# Designing an antibody Fv against a putative transcription regulator from Bifidobacterium subtile

Target sequence: MHAARMSVRHGEYCPLDCTLGILSGKWKSIIVCRLMHEPLHFGEIHRSIPSCPKRTLAMQLAELEEDGIVARQVEHEGAVIRTRHSLTESGASLATIVRQMDEWGMEYLSRLSTLPDKTVQAA

Starting Fv, numbered sequentially along each chain: VH: EVQLVESGGGLVQPGGSLRLSCEASEITLKFYDLNWVRQAPGKGLEWVSIISTDGDIYYADSVKGRFTISRDNSKNTMYLQMNSLRAEDTAVYYCARSFSGSSRLFWGQGTLVTVSS VL: QSVLTQPPSVSAAPGQKVTISCSGSSSDVNLYVLSWYQQLPGTAPKLLIYDAIFRLSGIPDRFSGSKSGTSATLGITGLQTGDEADYYCGTWDDSLKSFVFGGGTKLTVL

Structure prediction before any mutation:
Amino acid sequence: MHAARMSVRHGEYCPLDCTLGILSGKWKSIIVCRLMHEPLHFGEIHRSIPSCPKRTLAMQLAELEEDGIVARQVEHEGAVIRTRHSLTESGASLATIVRQMDEWGMEYLSRLSTLPDKTVQAA
Amino acid sequence: EVQLVESGGGLVQPGGSLRLSCEASEITLKFYDLNWVRQAPGKGLEWVSIISTDGDIYYADSVKGRFTISRDNSKNTMYLQMNSLRAEDTAVYYCARSFSGSSRLFWGQGTLVTVSS
Amino acid sequence: QSVLTQPPSVSAAPGQKVTISCSGSSSDVNLYVLSWYQQLPGTAPKLLIYDAIFRLSGIPDRFSGSKSGTSATLGITGLQTGDEADYYCGTWDDSLKSFVFGGGTKLTVL
């Protein structure tokens, strides 16, 4: 089956699918969490997520920017040009939800760990 | 109640060996990075070793070549083989787990190792 | 070697506020994933704050964490005599391939 995002039926669409789509990708939720601390330049984000390849980081930041979650600002420090990334107002409100997902995940992993390996199921 | 229970501590002479165990209840250890952290009497915390879920192993410089960390997922147990013990290895040894890719340590209660003549 | 530096002690009266700093020695120290631990006398360390700023569920909201520049800070308001403990910061240092702790801070409640 083709992995269509979401079908619109007579003007209906699912707000949950919108939220899940914004966070799609392995690193987007982590990027949002890092930017909760402060605005960061690209290199600073990468150092805080060293397992994320630089090309993947750039791509997922661009997608978050396109979706209005992250703002990008070009800064000049003398002859040096750097980009700074920050959460938008929408991004900051989404970040609160992502934090709650992390807490839920910690509790979930604790419950999952009480089941036999080969019979473990996600809730 | 999730618990990490260390055992195998005791009194040993310099140059001797001990094997510490950390057994978990109510969690399956294979899903976690596992650490040993020690604390000499009246001193701060000193990280000793980690074994990751992917099997990567690292040691503090002070124990490299003398200590060996391992895990047996079928027994839900982590081990620390300590050889060539020195007086400076005297400490309470804690087992600590973390979610993979995080620095969030959850600790056991510790087992005392005393290295003395 | 002091990858993470903490003051050796702090003190204040009950009801007051204290802060405990944790300073990283280089940019390789990832303060964004830094944790704070409380060690009450005779007990194992207990996780209080993770990822520099988030309080673990069940920890009173008078404990807080923050990060600015190369420092992380643990804040404790409304001090109680039961808060008397050693406090440690810790994180993974990828350049050393080691978990590192600060030297610890003894909090005395006078």

All structures here are computed rather than measured, so every effect on binding is a prediction.

## Around target Arg34 and Ser48

Would skipping VH glycine 101 to tyrosine with VL tyrosine 32 to leucine mean missing a better predicted binder? VH Gly101 has no stable contact; VL Tyr32 touches target Arg34, His37, Glu38, Leu40 and Ser48.

Prediction: Yes, this mutant is expected to bind better and becomes the running best. VH Tyr101 reaches target Trp27 and Ile30 and hydrogen-bonds to Lys26 and Arg34, while VL Leu32 retains target Arg34, Leu40 and Ser48. Covering more hydrophobic surface may help, though neither substitution is tested alone.

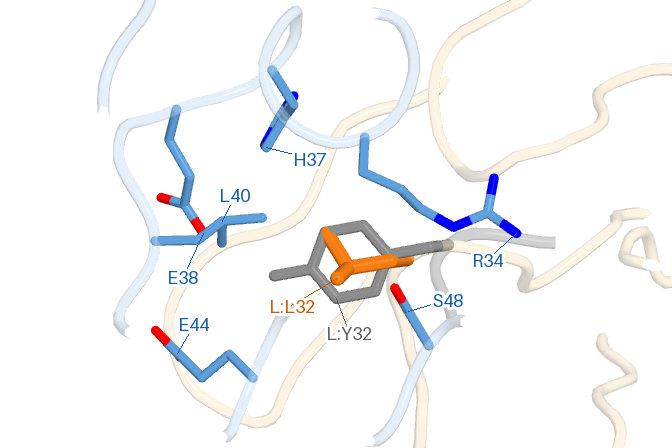
VL tyrosine 32 (gray) to leucine (orange), with target Arg34, Glu38, Leu40 and Ser48 in blue. Dashes in these pictures mark polar contacts in a single prediction; only those that persist from model to model count as bonds in the text.

Is the target predicted to be bound less tightly after VL serine 27 to tyrosine and leucine 32 to aspartate? The serine grazes target Arg47; the leucine rests against target Arg34, Leu40 and Ser48.

Prediction: Yes, modelled binding is far looser. VL Tyr27 adds little, and VL Asp32 keeps only target Ser48. A carboxylate probably suits this partly nonpolar patch poorly.

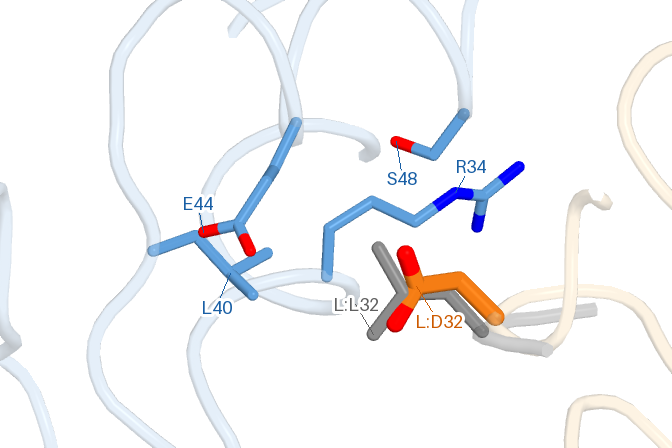
VL leucine 32 to aspartate, beside target Arg34, Leu40 and Ser48.

## Around target His37, Arg99 and Asp102

Are VH glutamate 26 to threonine, VL phenylalanine 54 to tyrosine and VL aspartate 94 to tryptophan likely to hurt? The originals contact target Ser113, Met36 with Arg99, and Pro50, respectively.

Prediction: Yes, they are expected to weaken binding. All three keep their partners, so local contacts offer no explanation. Elsewhere, VL Asp28 loses a salt bridge to target Arg47, and VH Tyr101 its bond to target Lys26.

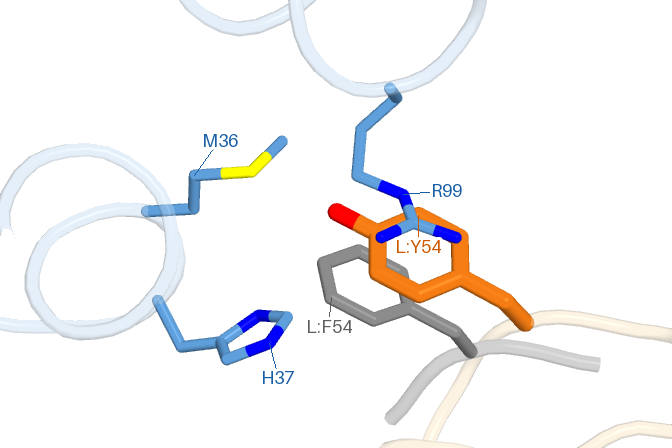
VL phenylalanine 54 to tyrosine, beside target Met36, His37 and Arg99.

Would VH tyrosine 32 to glutamine, VH arginine 104 to isoleucine and VL tyrosine 50 to arginine improve the binder? On the target, VH Tyr32 brushes Leu109 and Ser110, VH Arg104 pairs with Asp102 and touches Met106, and VL Tyr50 hydrogen-bonds to Arg99.

Prediction: Probably not; it looks worse. VH Ile104 loses contact and the pose shifts. VL Arg50 takes over target Asp102 and Met106, but nearby target Arg99 may repel it.

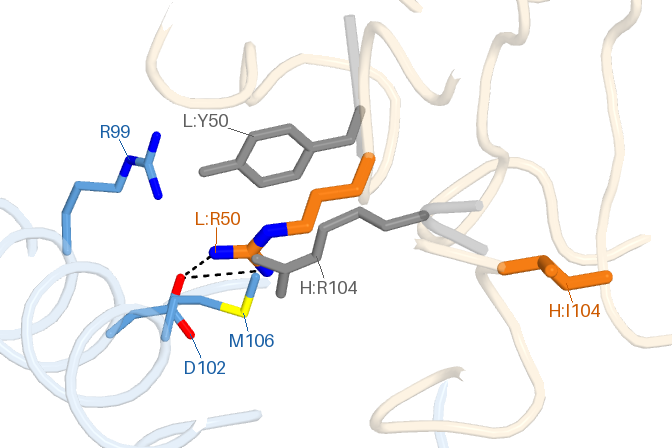
VL tyrosine 50 to arginine and VH arginine 104 to isoleucine, with target Arg99, Asp102 and Met106.

Does combining VH arginine 104 to isoleucine, VL isoleucine 53 to leucine and VL phenylalanine 54 to glutamine at least match the running best? The originals meet target Asp102 with Met106, His37, and Met36 with Arg99, respectively.

Prediction: No, it falls far short. VL Leu53 keeps target His37 and VL Gln54 hydrogen-bonds to target Arg99, but VH Ile104 again disengages as the binder moves. The arginine may be an anchor.

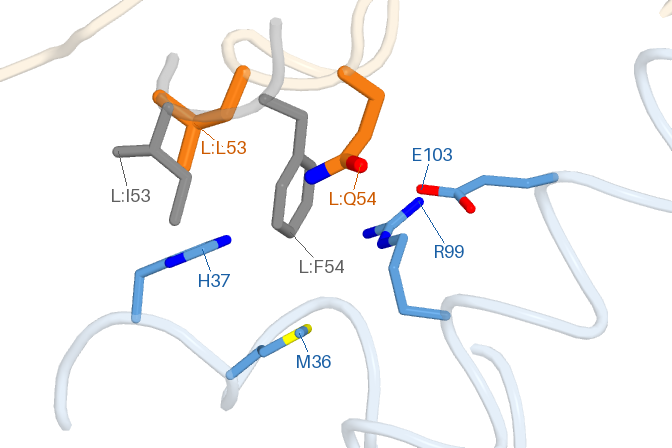
VL isoleucine 53 to leucine and phenylalanine 54 to glutamine, with target Met36, His37 and Arg99.

Would VH glutamate 26 to isoleucine, VL isoleucine 53 to tyrosine and VL phenylalanine 54 to isoleucine change predicted binding? The glutamate's backbone bonds to target Ser113; the VL pair covers target His37, Met36 and Arg99.

Prediction: Yes, it strengthens, making this the running best. VL Tyr53 keeps target His37 and adds a hydrogen bond to Glu38. VL Ile54 stays against target Arg99, which gains a salt bridge from VL Asp51. These polar links plausibly contribute.

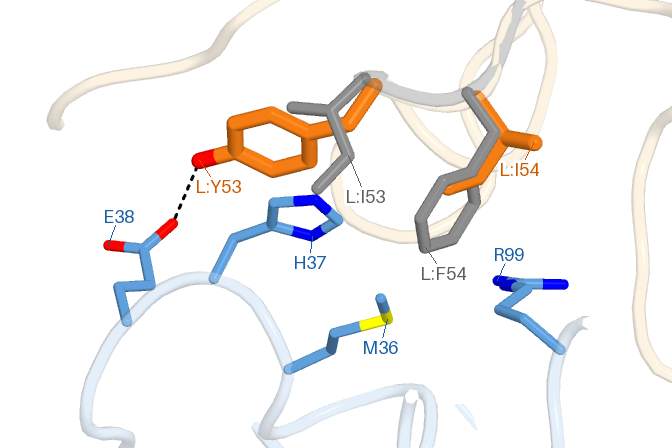
VL isoleucine 53 to tyrosine and phenylalanine 54 to isoleucine, with target His37, Glu38 and Arg99.

Would dropping the mutant with VH threonine 28 to glutamine, VL leucine 32 to aspartate and VL aspartate 51 to glutamine forfeit a better predicted binder? On the target, the threonine skims Leu112 through Thr114, the leucine meets Arg34, Leu40 and Ser48, and the aspartate pairs with Arg99.

Prediction: No, computed binding declines sharply. VH Gln28 bonds to target Leu112's backbone, but VL Gln51 loses the salt bridge, and VL Asp32 sheds packing and sits near target Glu38, probably repelling it.

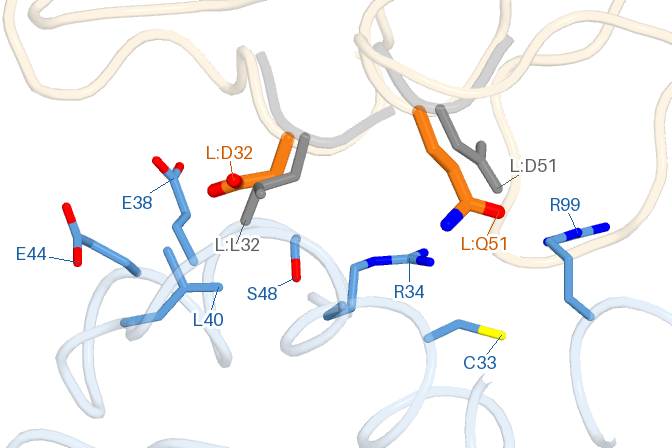
VL leucine 32 to aspartate and aspartate 51 to glutamine, with target Arg34, Glu38 and Arg99.

Is binding expected to loosen after VH isoleucine 27 to tyrosine, VL aspartate 51 to tryptophan and VL tyrosine 53 to alanine? The originals engage target Ser110, Arg99, and His37 with Glu38, respectively.

Prediction: Yes, it loosens. VH Tyr27 keeps its partner, VL Trp51 reaches target Cys33, Met36 and Asp102, and VL Ala53 hardly reaches target His37. The new packing apparently cannot repay the lost salt bridge and tyrosine contacts.

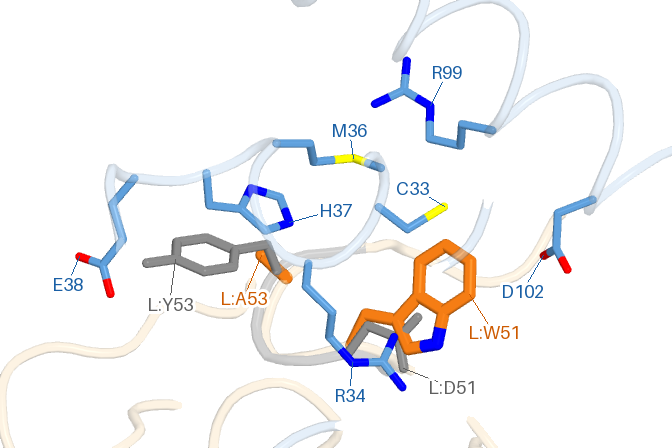
VL aspartate 51 to tryptophan and tyrosine 53 to alanine, with target Met36, His37, Glu38 and Arg99.

Is VH tyrosine 32 to asparagine with VL tyrosine 53 to phenylalanine likely to hurt? The first tyrosine grazes target Leu109 and Ser110; the second holds target His37 and Glu38.

Prediction: Yes, it likely does. VH Asn32 makes no lasting contact, and VL Phe53 keeps target His37 without bonding to Glu38. The missing hydroxyl may matter, though the VH substitution could share the blame.

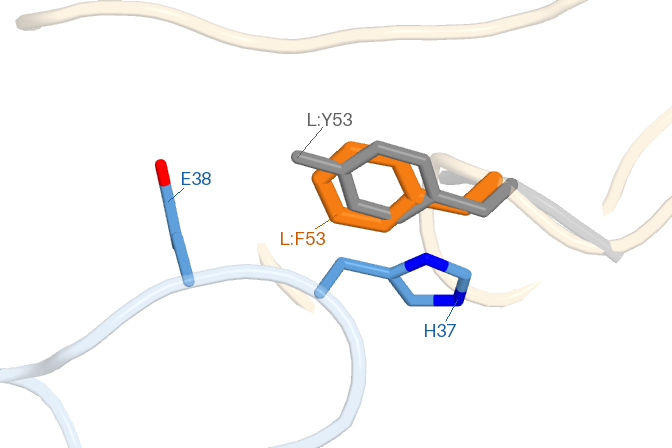
VL tyrosine 53 to phenylalanine, beside target His37 and Glu38.

## From target Met106 to Thr114, and around Arg47

Would VH isoleucine 27 to threonine and tyrosine 32 to methionine make the binder better? The isoleucine leans on target Ser110; the tyrosine skims target Leu109 and Ser110.

Prediction: Probably not; it looks unchanged, and the running best stays. Both new residues make little or no contact, but VH Thr28 engages target Leu109, perhaps compensating.

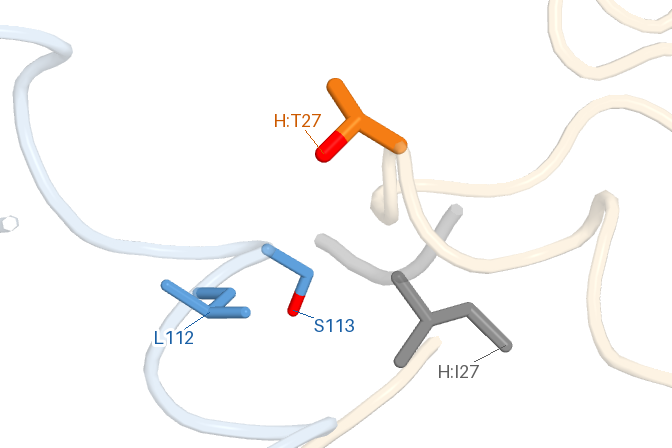
VH isoleucine 27 to threonine near target Leu112 and Ser113, with the old binder overlaid on the new pose.

Is a mutant with VH phenylalanine 106 to tyrosine, VL aspartate 28 to asparagine and VL tyrosine 50 to phenylalanine as good as the running best? Both original rings touch target Met106, the VH one lightly; the aspartate pairs with target Arg47.

Prediction: No, its modelled binding is far weaker. VL Asn28 disengages, VL Phe50 switches to target Arg99, and VL Asp51 loses its bridge to that arginine. Losing salt bridges together with packing against target Met106 may explain the drop.

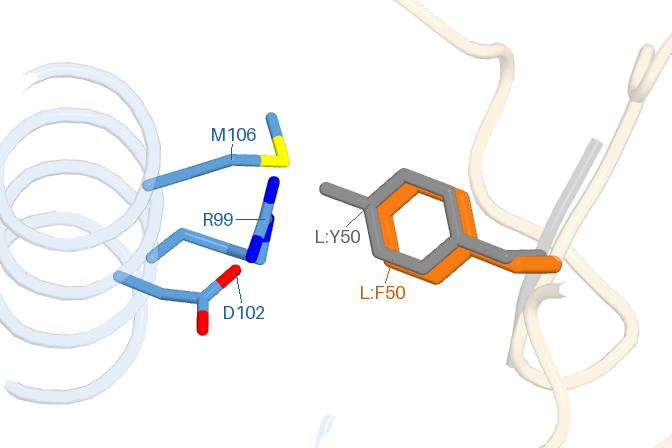
VL tyrosine 50 to phenylalanine, with target Arg99, Asp102 and Met106.

Would predicted binding differ after VH phenylalanine 31 to leucine, VH arginine 104 to serine and VL leucine 32 to tyrosine? On the target, the phenylalanine covers Leu109 and Leu112, the arginine Asp102 and Met106, and the leucine Arg34, Leu40 and Ser48.

Prediction: Yes, it weakens greatly. The pose shifts, VH Leu31 loses contact, and VH Ser104 lacks the salt bridge. VL Tyr32 keeps the leucine's partners, so the VH substitutions seem the likelier cause.

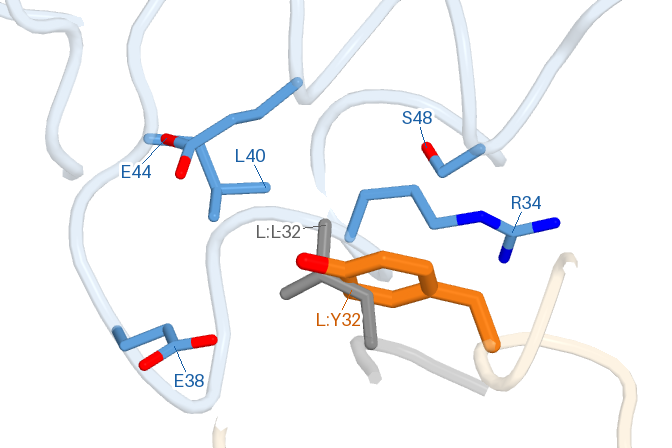
VL leucine 32 to tyrosine, beside target Arg34, Leu40 and Ser48.

Would passing over VH isoleucine 27 to serine, VH phenylalanine 99 to tyrosine and VL asparagine 30 to serine mean missing a better predicted binder? The originals touch target Ser110, Met106 with Leu109, and Ser48, respectively.

Prediction: Yes, this mutant is expected to bind better and becomes the running best. VH Ser27 hydrogen-bonds to target Ser110's backbone, VH Tyr99 keeps its packing, and VL Ser30 adds target Arg47. New backbone bonds from VH Ile26 and Thr28 to target Thr114 and Leu112 may help outweigh VL Asp28's lost salt bridge.

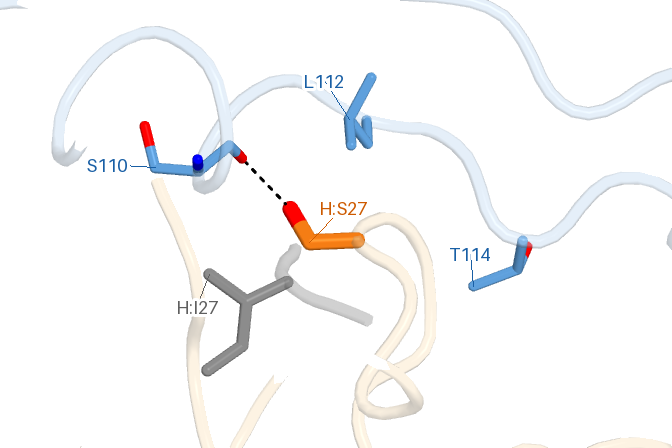
VH isoleucine 27 to serine, with target Ser110, Leu112 and Thr114.

Are VH tyrosine 32 to phenylalanine and VL tyrosine 50 to phenylalanine likely to hurt? The first tyrosine now hydrogen-bonds to target Leu109's backbone; the second rests on target Met106.

Prediction: No, computed binding stays about the same, and the running best is retained. Both rings lie against their previous partners, while VL Asp51 trades its bridge to target Arg99 for one to Arg34. These hydroxyls appear dispensable here.

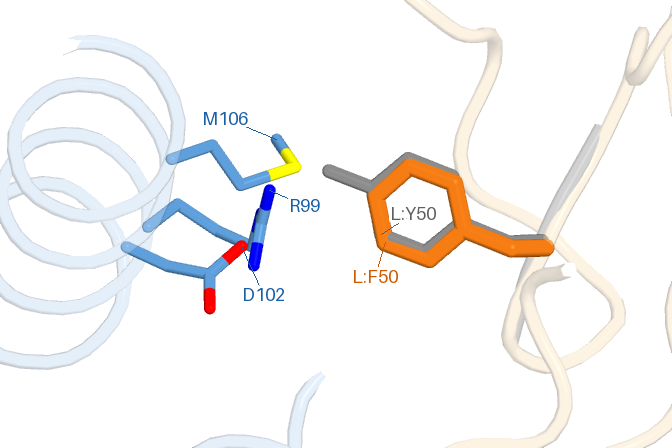
VL tyrosine 50 to phenylalanine, beside target Arg99, Asp102 and Met106.

## The whole interface

The overall best, predicted to bind far better than the start, carries VH Ile26, Ser27, Tyr99 and Tyr101 with VL Ser30, Leu32, Tyr53 and Ile54.

Final sequence: VH: EVQLVESGGGLVQPGGSLRLSCEASISTLKFYDLNWVRQAPGKGLEWVSIISTDGDIYYADSVKGRFTISRDNSKNTMYLQMNSLRAEDTAVYYCARSYSYSSRLFWGQGTLVTVSS VL: QSVLTQPPSVSAAPGQKVTISCSGSSSDVSLLVLSWYQQLPGTAPKLLIYDAYIRLSGIPDRFSGSKSGTSATLGITGLQTGDEADYYCGTWDDSLKSFVFGGGTKLTVL

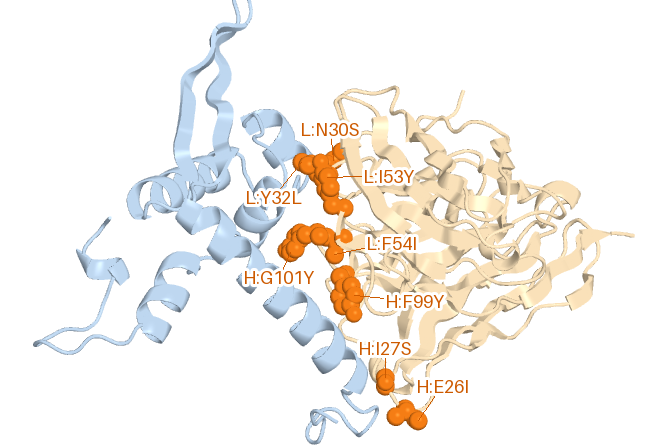
The final complex, with the target pale blue, the binder pale orange and substituted side chains as orange spheres.

What does this target want from a binder? Since substitutions come in groups, individual roles are inferred. The predictions favor aromatic rings at VH 31 and 99 against target Met106, Leu109 and Leu112, tyrosine at VH 101 against target Trp27 and Ile30, and leucine at VL 32 beside target Leu40. They also favor matched polar partners: VH Arg104 for target Asp102, VL Asp51 for a target arginine, VL Tyr53 for target His37 and Glu38, and a small hydrogen-bonding serine at VH 27, where the backbones meet.

They argue against aspartate at VL 32, arginine at VL 50, and removing the charge at VH 104 or VL 51.